# Nanobody substitutions at a helical site on the exodeoxyribonuclease 7 small subunit

A histidine, flanked by leucines and charged side chains, sits at the center of a helical site on the exodeoxyribonuclease 7 small subunit from Betaproteobacteria. The binder is a nanobody (VHH), numbered sequentially along its chain. All structures and binding outcomes here are in silico predictions, not measurements.

Target sequence: MAKPGSETTFERALAELEKLVAQMEGGKLSLEQALEAHKRGLELARFCQERLDAAQRQVKVLEGEVLKKLALEPEPGDGA

Starting nanobody: EVQLVESGGGLVQAGGSLRLSCVASGISLDNSSLAWYRQPPGNERDWVATIIYRIKLYADSVKGRFTVSRDNAKNTLYLQMNSLEPEDTATYYCWDVNNEIWGQGTLVTVSS

In the starting design, target H38 forms hydrogen bonds with binder Y37, W47 and T50. The framework covers target L31 and L35, and all three CDR loops meet target L42. Salt bridges join binder K63 to target E25 and binder E100 to target K39. Each variant is made from, and compared with, the current lead, initially this design.

## 1. Y53N + L57W

In CDR2, Y53 lies against target A45 and hydrogen-bonds to target R46, while L57 touches target V21. The variant is expected to bind about as well as the current lead and is not kept. N53 only grazes target Q49, whereas W57 spreads across target V21, M24 and E25. A gain at one position may offset a loss at the other.

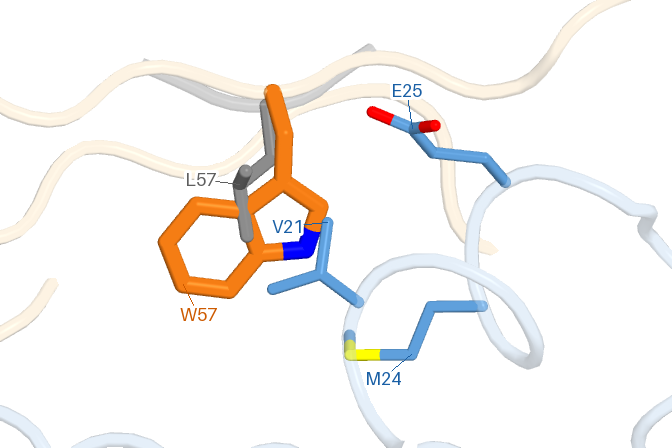
L57W beside target V21, M24 and E25, with the old side chain gray, the new one orange and target residues blue. Each close-up shows one of several predicted models, with close polar atoms joined by dashes; the text counts only contacts that most of the models share.

## 2. L57R + A59V

Both positions are in CDR2, where L57 rests on target V21 and A59 brushes target E25. A weaker binder is expected. No reliable pose emerges, but a charged arginine is plausibly a poor partner for the nonpolar target valine.

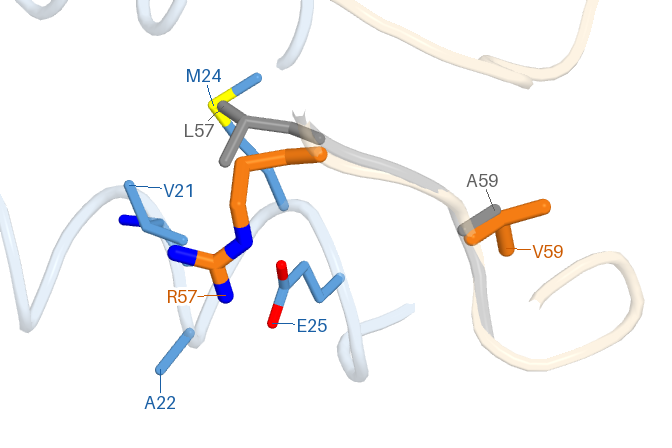
L57R + A59V, laid onto the earlier pose, near target V21, M24 and E25.

## 3. Y53N + E100Y

Y53 hydrogen-bonds to target R46, and CDR3 residue E100 pairs with target K39. This combination is expected to be a weaker binder, and its contacts are uncertain. Tyrosine cannot preserve the salt bridge, and N53 now lacks any compensation that W57 may have offered.

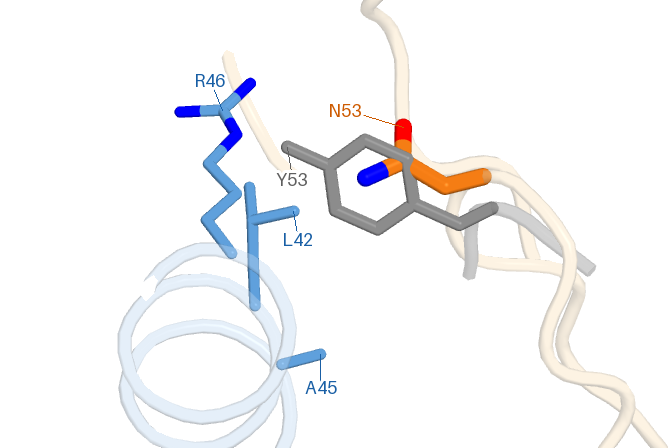
Y53N with target L42, A45 and R46.

## 4. Y53H + V97L

Y53 contacts target A45 and R46, while V97 in CDR3 nestles among target H38, K39 and L42. The expected result is a weaker binder, with no dependable placement. Leucine may crowd the space that valine fills, or the shorter histidine may fail to reach target R46.

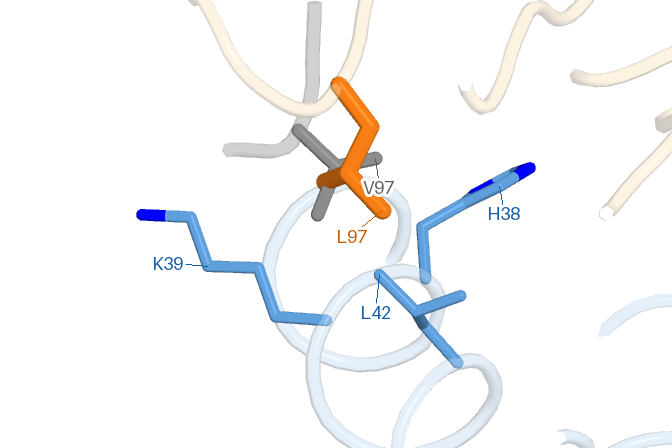
V97L among target H38, K39 and L42.

## 5. N31S + S33I + R54K

In CDR1, N31 makes a backbone hydrogen bond to target R46 and S33 touches target L42. In CDR2, R54 skims target Q49. Together the substitutions are expected to give a weaker binder. The geometry is unresolved, although a branched isoleucine may fit poorly where serine sat.

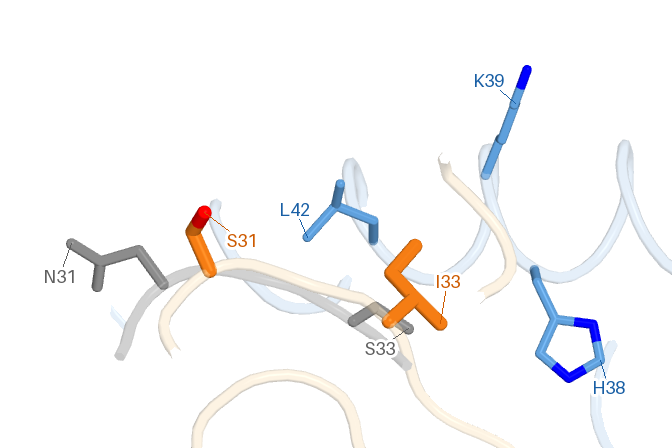
S33I + N31S near target H38, K39 and L42.

## 6. Y53F + A59K

Y53 shares a hydrogen bond with target R46, and A59 lies just within reach of target E25. The variant is expected to be a weaker binder and cannot be placed confidently. Phenylalanine keeps the ring but lacks the hydroxyl, so a lost polar contact is one possible cause. The lysine could also contribute.

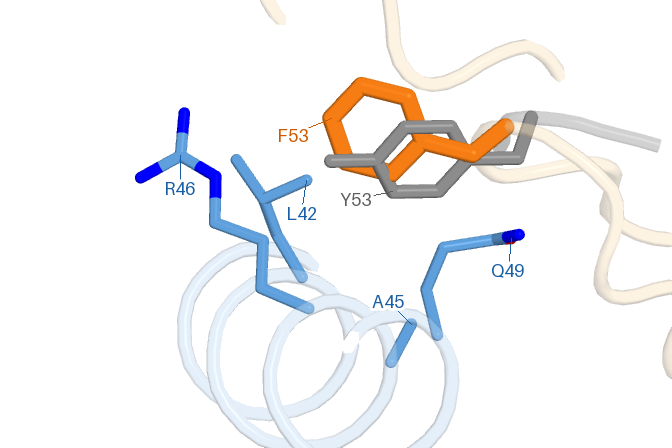
Y53F beside target L42, A45, R46 and Q49.

## 7. S33E + A59Y

S33 sits against target L42, while A59 makes only glancing contact with target E25. Expected binding is essentially unchanged, so the current lead stays. E33 still meets target L42, and Y59 merely brushes target M24, E25, G27 and K28. The larger side chains apparently add little close packing.

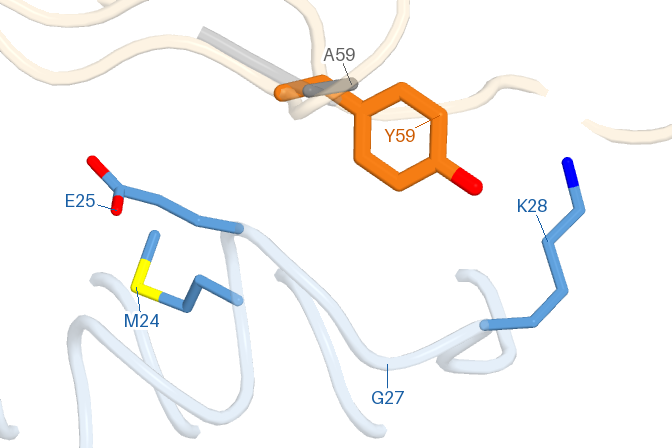
A59Y near target M24, E25, G27 and K28.

## 8. N31D + L57Y + W95Q

N31 bonds through its backbone to target R46, L57 touches target V21, and W95 in CDR3 covers target L35 and H38. A comparable binder is expected, and the variant is not adopted. Its pose differs, however: D31 contacts target L42 and makes a backbone hydrogen bond to target H38, while Q95 has no stable partner. Y57 bonds to the backbone of target L29 and lies along target S30, L31 and A34. The tie therefore says little about these substitutions in the original orientation.

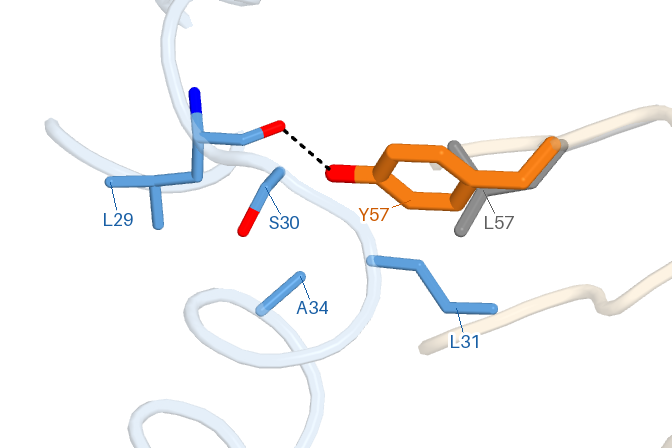
L57Y near target L29, S30, L31 and A34, with the old binder laid onto the new pose.

## 9. Y53I + V97I

Isoleucine replaces both Y53, which contacts target A45 and R46, and V97, which contacts target H38, K39 and L42. The design is expected to be a weaker binder. With no trustworthy pose, either the missing tyrosine hydrogen bond or the extra bulk at binder position 97 could be responsible.

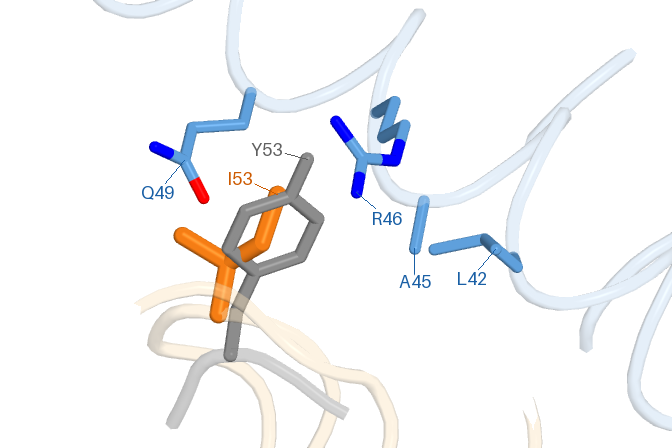
Y53I alongside target L42, A45, R46 and Q49.

## 10. L57D + A59T

L57 provides nonpolar contact with target V21, and A59 scarcely reaches target E25. Here a much weaker binder is expected. The complex is poorly defined, but aspartate would put a negative charge against a hydrophobic patch and near target E25, probably costing packing and adding repulsion.

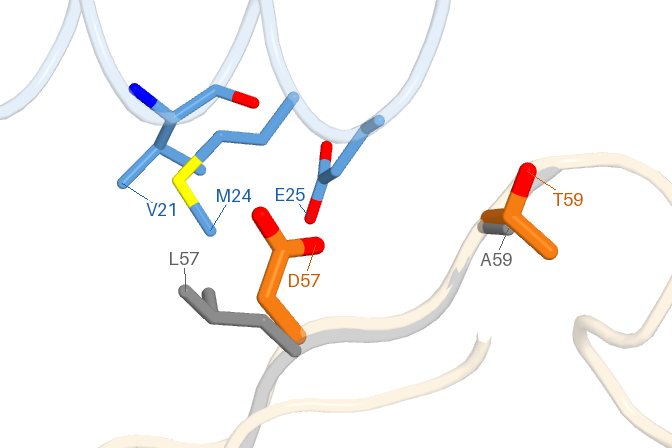
L57D + A59T, laid onto the earlier pose, beside target V21, M24 and E25.

## 11. A35N + I52V

A35 in CDR1 abuts target H38, and I52 in CDR2 leans on target L42. The pair is expected to make a weaker binder, with no clear binding arrangement. Asparagine may crowd the histidine's surroundings, while valine offers less surface to the leucine.

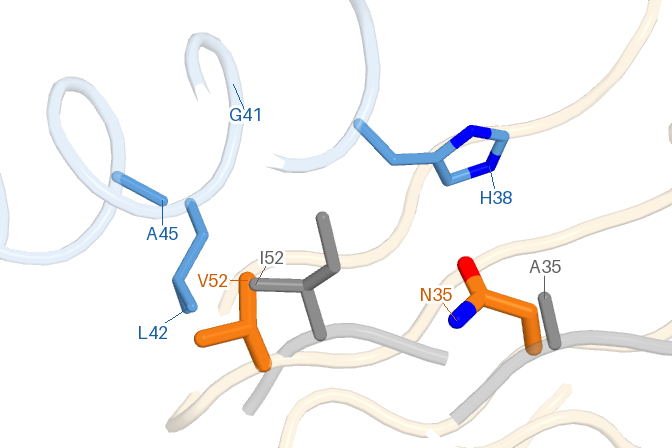
I52V + A35N with target H38, G41, L42 and A45.

## 12. I52L + R54M

I52 rests against target L42, and R54 lightly touches target Q49. This variant is expected to be a stronger binder and becomes the current lead. L52 reaches target G41 as well as L42, binder Y53 gains contact with target L42, and M54 has no persistent partner. Glycine leaves a hollow on a helix surface, which leucine's shape may fill better, though an effect of removing the arginine cannot be excluded.

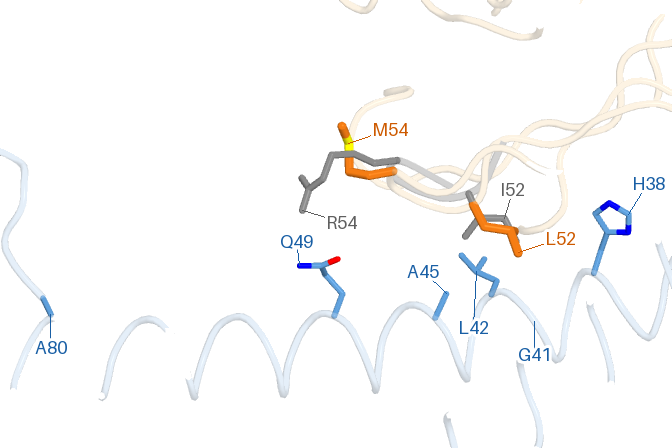
I52L + R54M near target H38, G41, L42, A45 and Q49.

## 13. L52D + W95D + N98Q

L52 covers target G41 and L42, W95 covers target L35 and H38, and N98 in CDR3 grazes target L42 and R46. The expectation is a weaker binder. New contacts cannot be assigned, but trading two hydrophobic side chains for aspartates likely makes the interface costlier to bury.

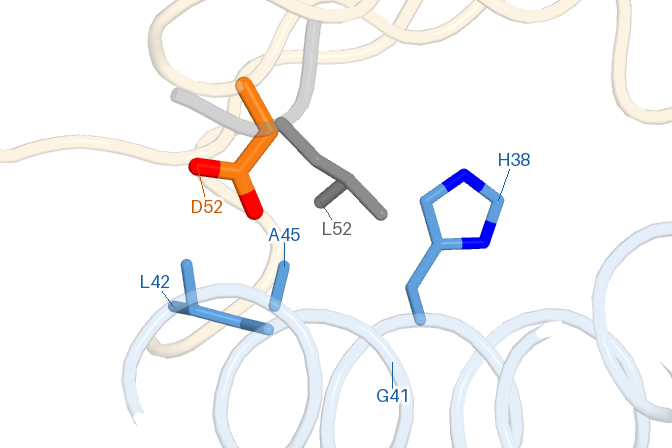
L52D, laid onto the earlier pose, by target H38, G41, L42 and A45.

## 14. L52P + V97L

L52 and V97 both touch target L42, with L52 extending to target G41 and V97 to target H38 and K39. The variant is expected to be a far weaker binder and lacks a credible pose. Proline may distort the CDR2 backbone, compounding any crowding from L97.

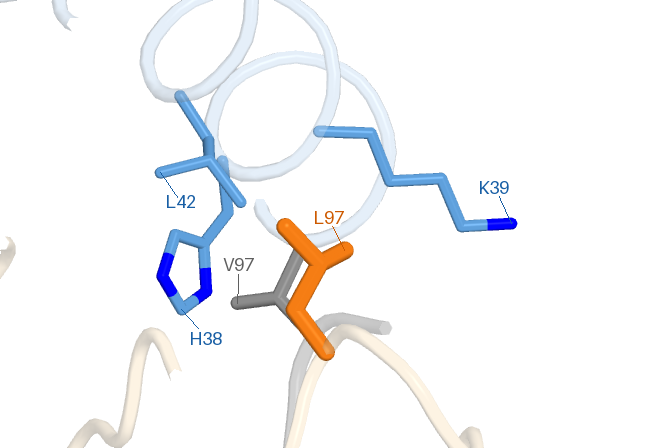
V97L next to target H38, K39 and L42.

## 15. Y53V + N98Q

Y53 lies across target L42, A45 and R46 and hydrogen-bonds to the arginine, while N98 only skims target L42 and R46. A stronger binder is expected, and both substitutions join the current lead. V53 sits against target A45, R46 and Q49. Q98 and the backbone of binder N31 gain hydrogen bonds to target R46, although binder W102 loses contact with target L31. The longer glutamine may take over the tyrosine's polar role, which could explain why earlier replacements of Y53 bring no predicted gain.

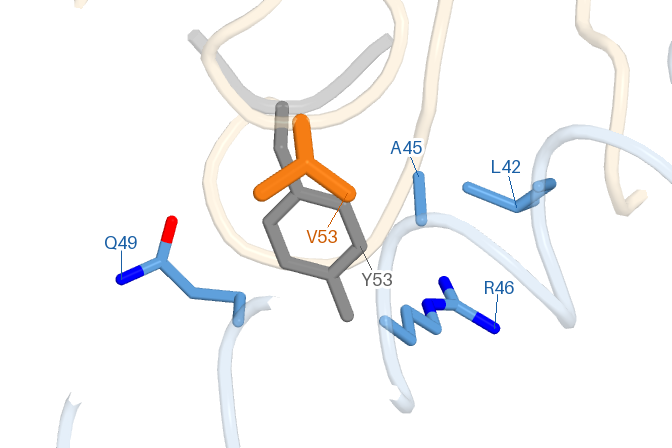
Y53V with target L42, A45, R46 and Q49.

## 16. S32A + V97I + E100H

S32 in CDR1 brushes target R46, V97 fits among target H38, K39 and L42, and E100 forms the salt bridge to target K39. These changes are expected to yield a much weaker binder of uncertain orientation. Losing the charge pair while enlarging V97 plausibly disrupts the fit of CDR3 around the lysine.

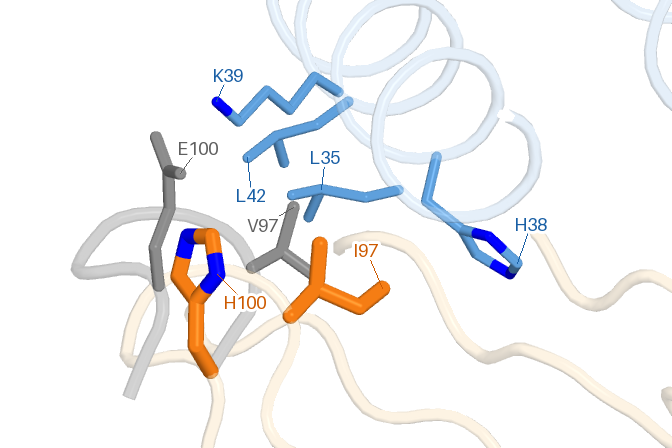
V97I + E100H near target L35, H38, K39 and L42.

## 17. N31Y + V53S + L57D

The N31 backbone bonds to target R46, V53 meets target A45, R46 and Q49, and L57 touches target V21. A far weaker binder is expected, and no pose is well supported. L57D again accompanies a large predicted loss, which points to the aspartate, although the other substitutions may add to it.

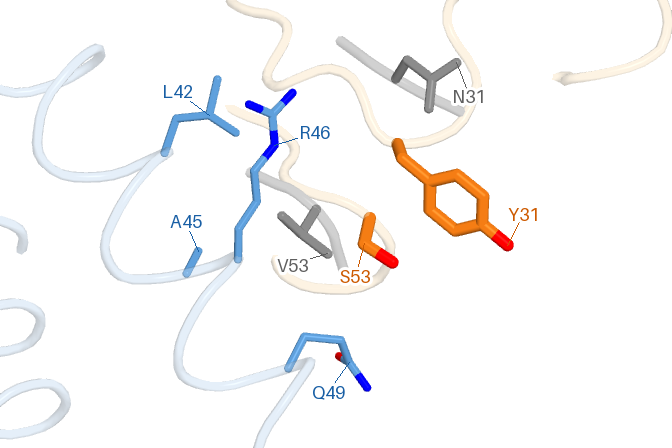
V53S + N31Y, laid onto the earlier pose, near target L42, A45, R46 and Q49.

## 18. S32R + S33L + A35I

Three small CDR1 residues grow: S33 contacts target L42, while S32 and A35 lightly touch target R46 and H38, respectively. The resulting nanobody is expected to be a much weaker binder. Its placement is unresolved, but the added bulk may hold the loop off the helix, and R32 could repel target R46.

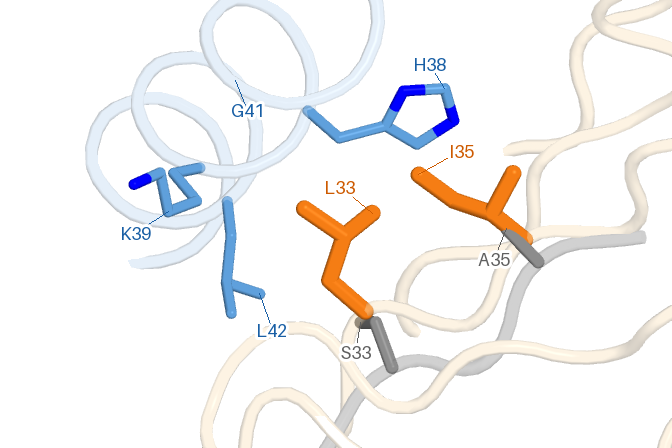
S33L + A35I, laid onto the earlier pose, by target H38, K39, G41 and L42.

## 19. T50S + L57F + W95Y

T50 in CDR2 touches and hydrogen-bonds to target H38, L57 rests on target V21, and W95 spans target L35 and H38. The variant is expected to be a stronger binder and becomes the current lead. S50 retains the hydrogen bond, Y95 stays on target L35, F57 covers target V21, M24 and E25, and binder I55 now reaches target L17. Binder Y37 gives up packing against target A34 and H38, as does V97 against target K39. Broader coverage by phenylalanine may outweigh these losses, and the smaller side chains may ease the fit around the histidine, but no substitution is tested alone.

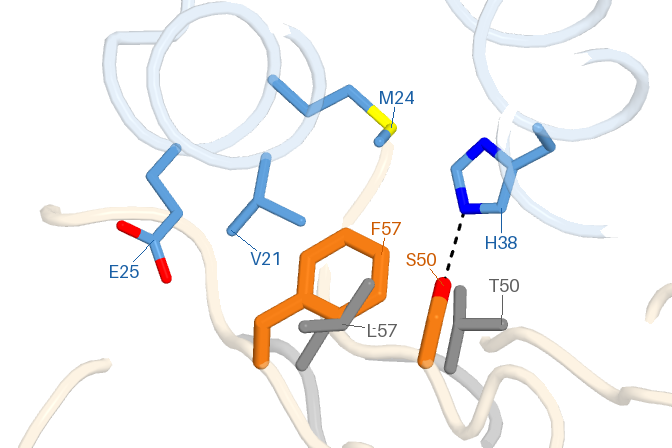
L57F + T50S with target V21, M24, E25 and H38.

## The resulting design

Variant 19 is the best overall, carrying T50S + I52L + Y53V + R54M + L57F + W95Y + N98Q. It is expected to be a far stronger binder than the starting nanobody, and its interface is modelled with moderate confidence.

Final sequence: EVQLVESGGGLVQAGGSLRLSCVASGISLDNSSLAWYRQPPGNERDWVASILVMIKFYADSVKGRFTVSRDNAKNTLYLQMNSLEPEDTATYYCYDVQNEIWGQGTLVTVSS

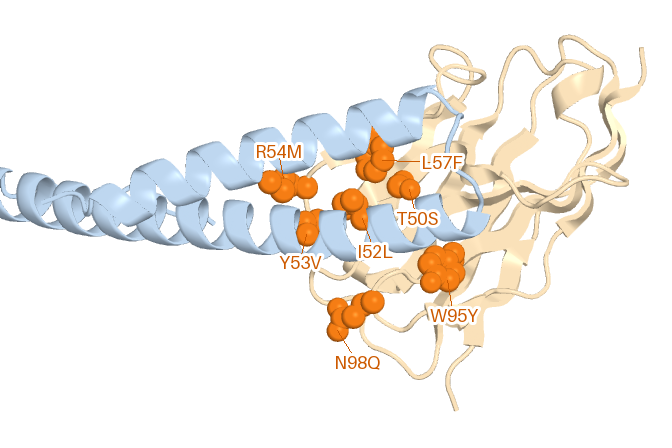
The whole final complex, with the target pale blue, the binder pale orange and side chains that differ from the start as orange spheres.

## What this target wants from a binder

The predictions favor hydrogen bonds to target H38, supplied by binder Y37, W47 and S50, with closely fitted nonpolar contacts around them. Binder L52 suits target G41 and L42, V97 suits target H38 and L42, and the aromatic Y37, Y95 and W102 together cover target L31 and L35. At binder position 57, they favor an uncharged ring such as phenylalanine over target V21 and M24.

Around this core, the favored design gives the target's charges polar partners: binder K63 and the D60 backbone for E25, binder E100 for K39, and binder Q98 for R46, with a compact V53 packed alongside.

The predictions argue against charge at binder position 57, aspartate or proline at 52, leucine or isoleucine at 33 or 97, larger residues at 35, and loss of E100. Because every variant combines substitutions, these preferences are inferred from the overall pattern.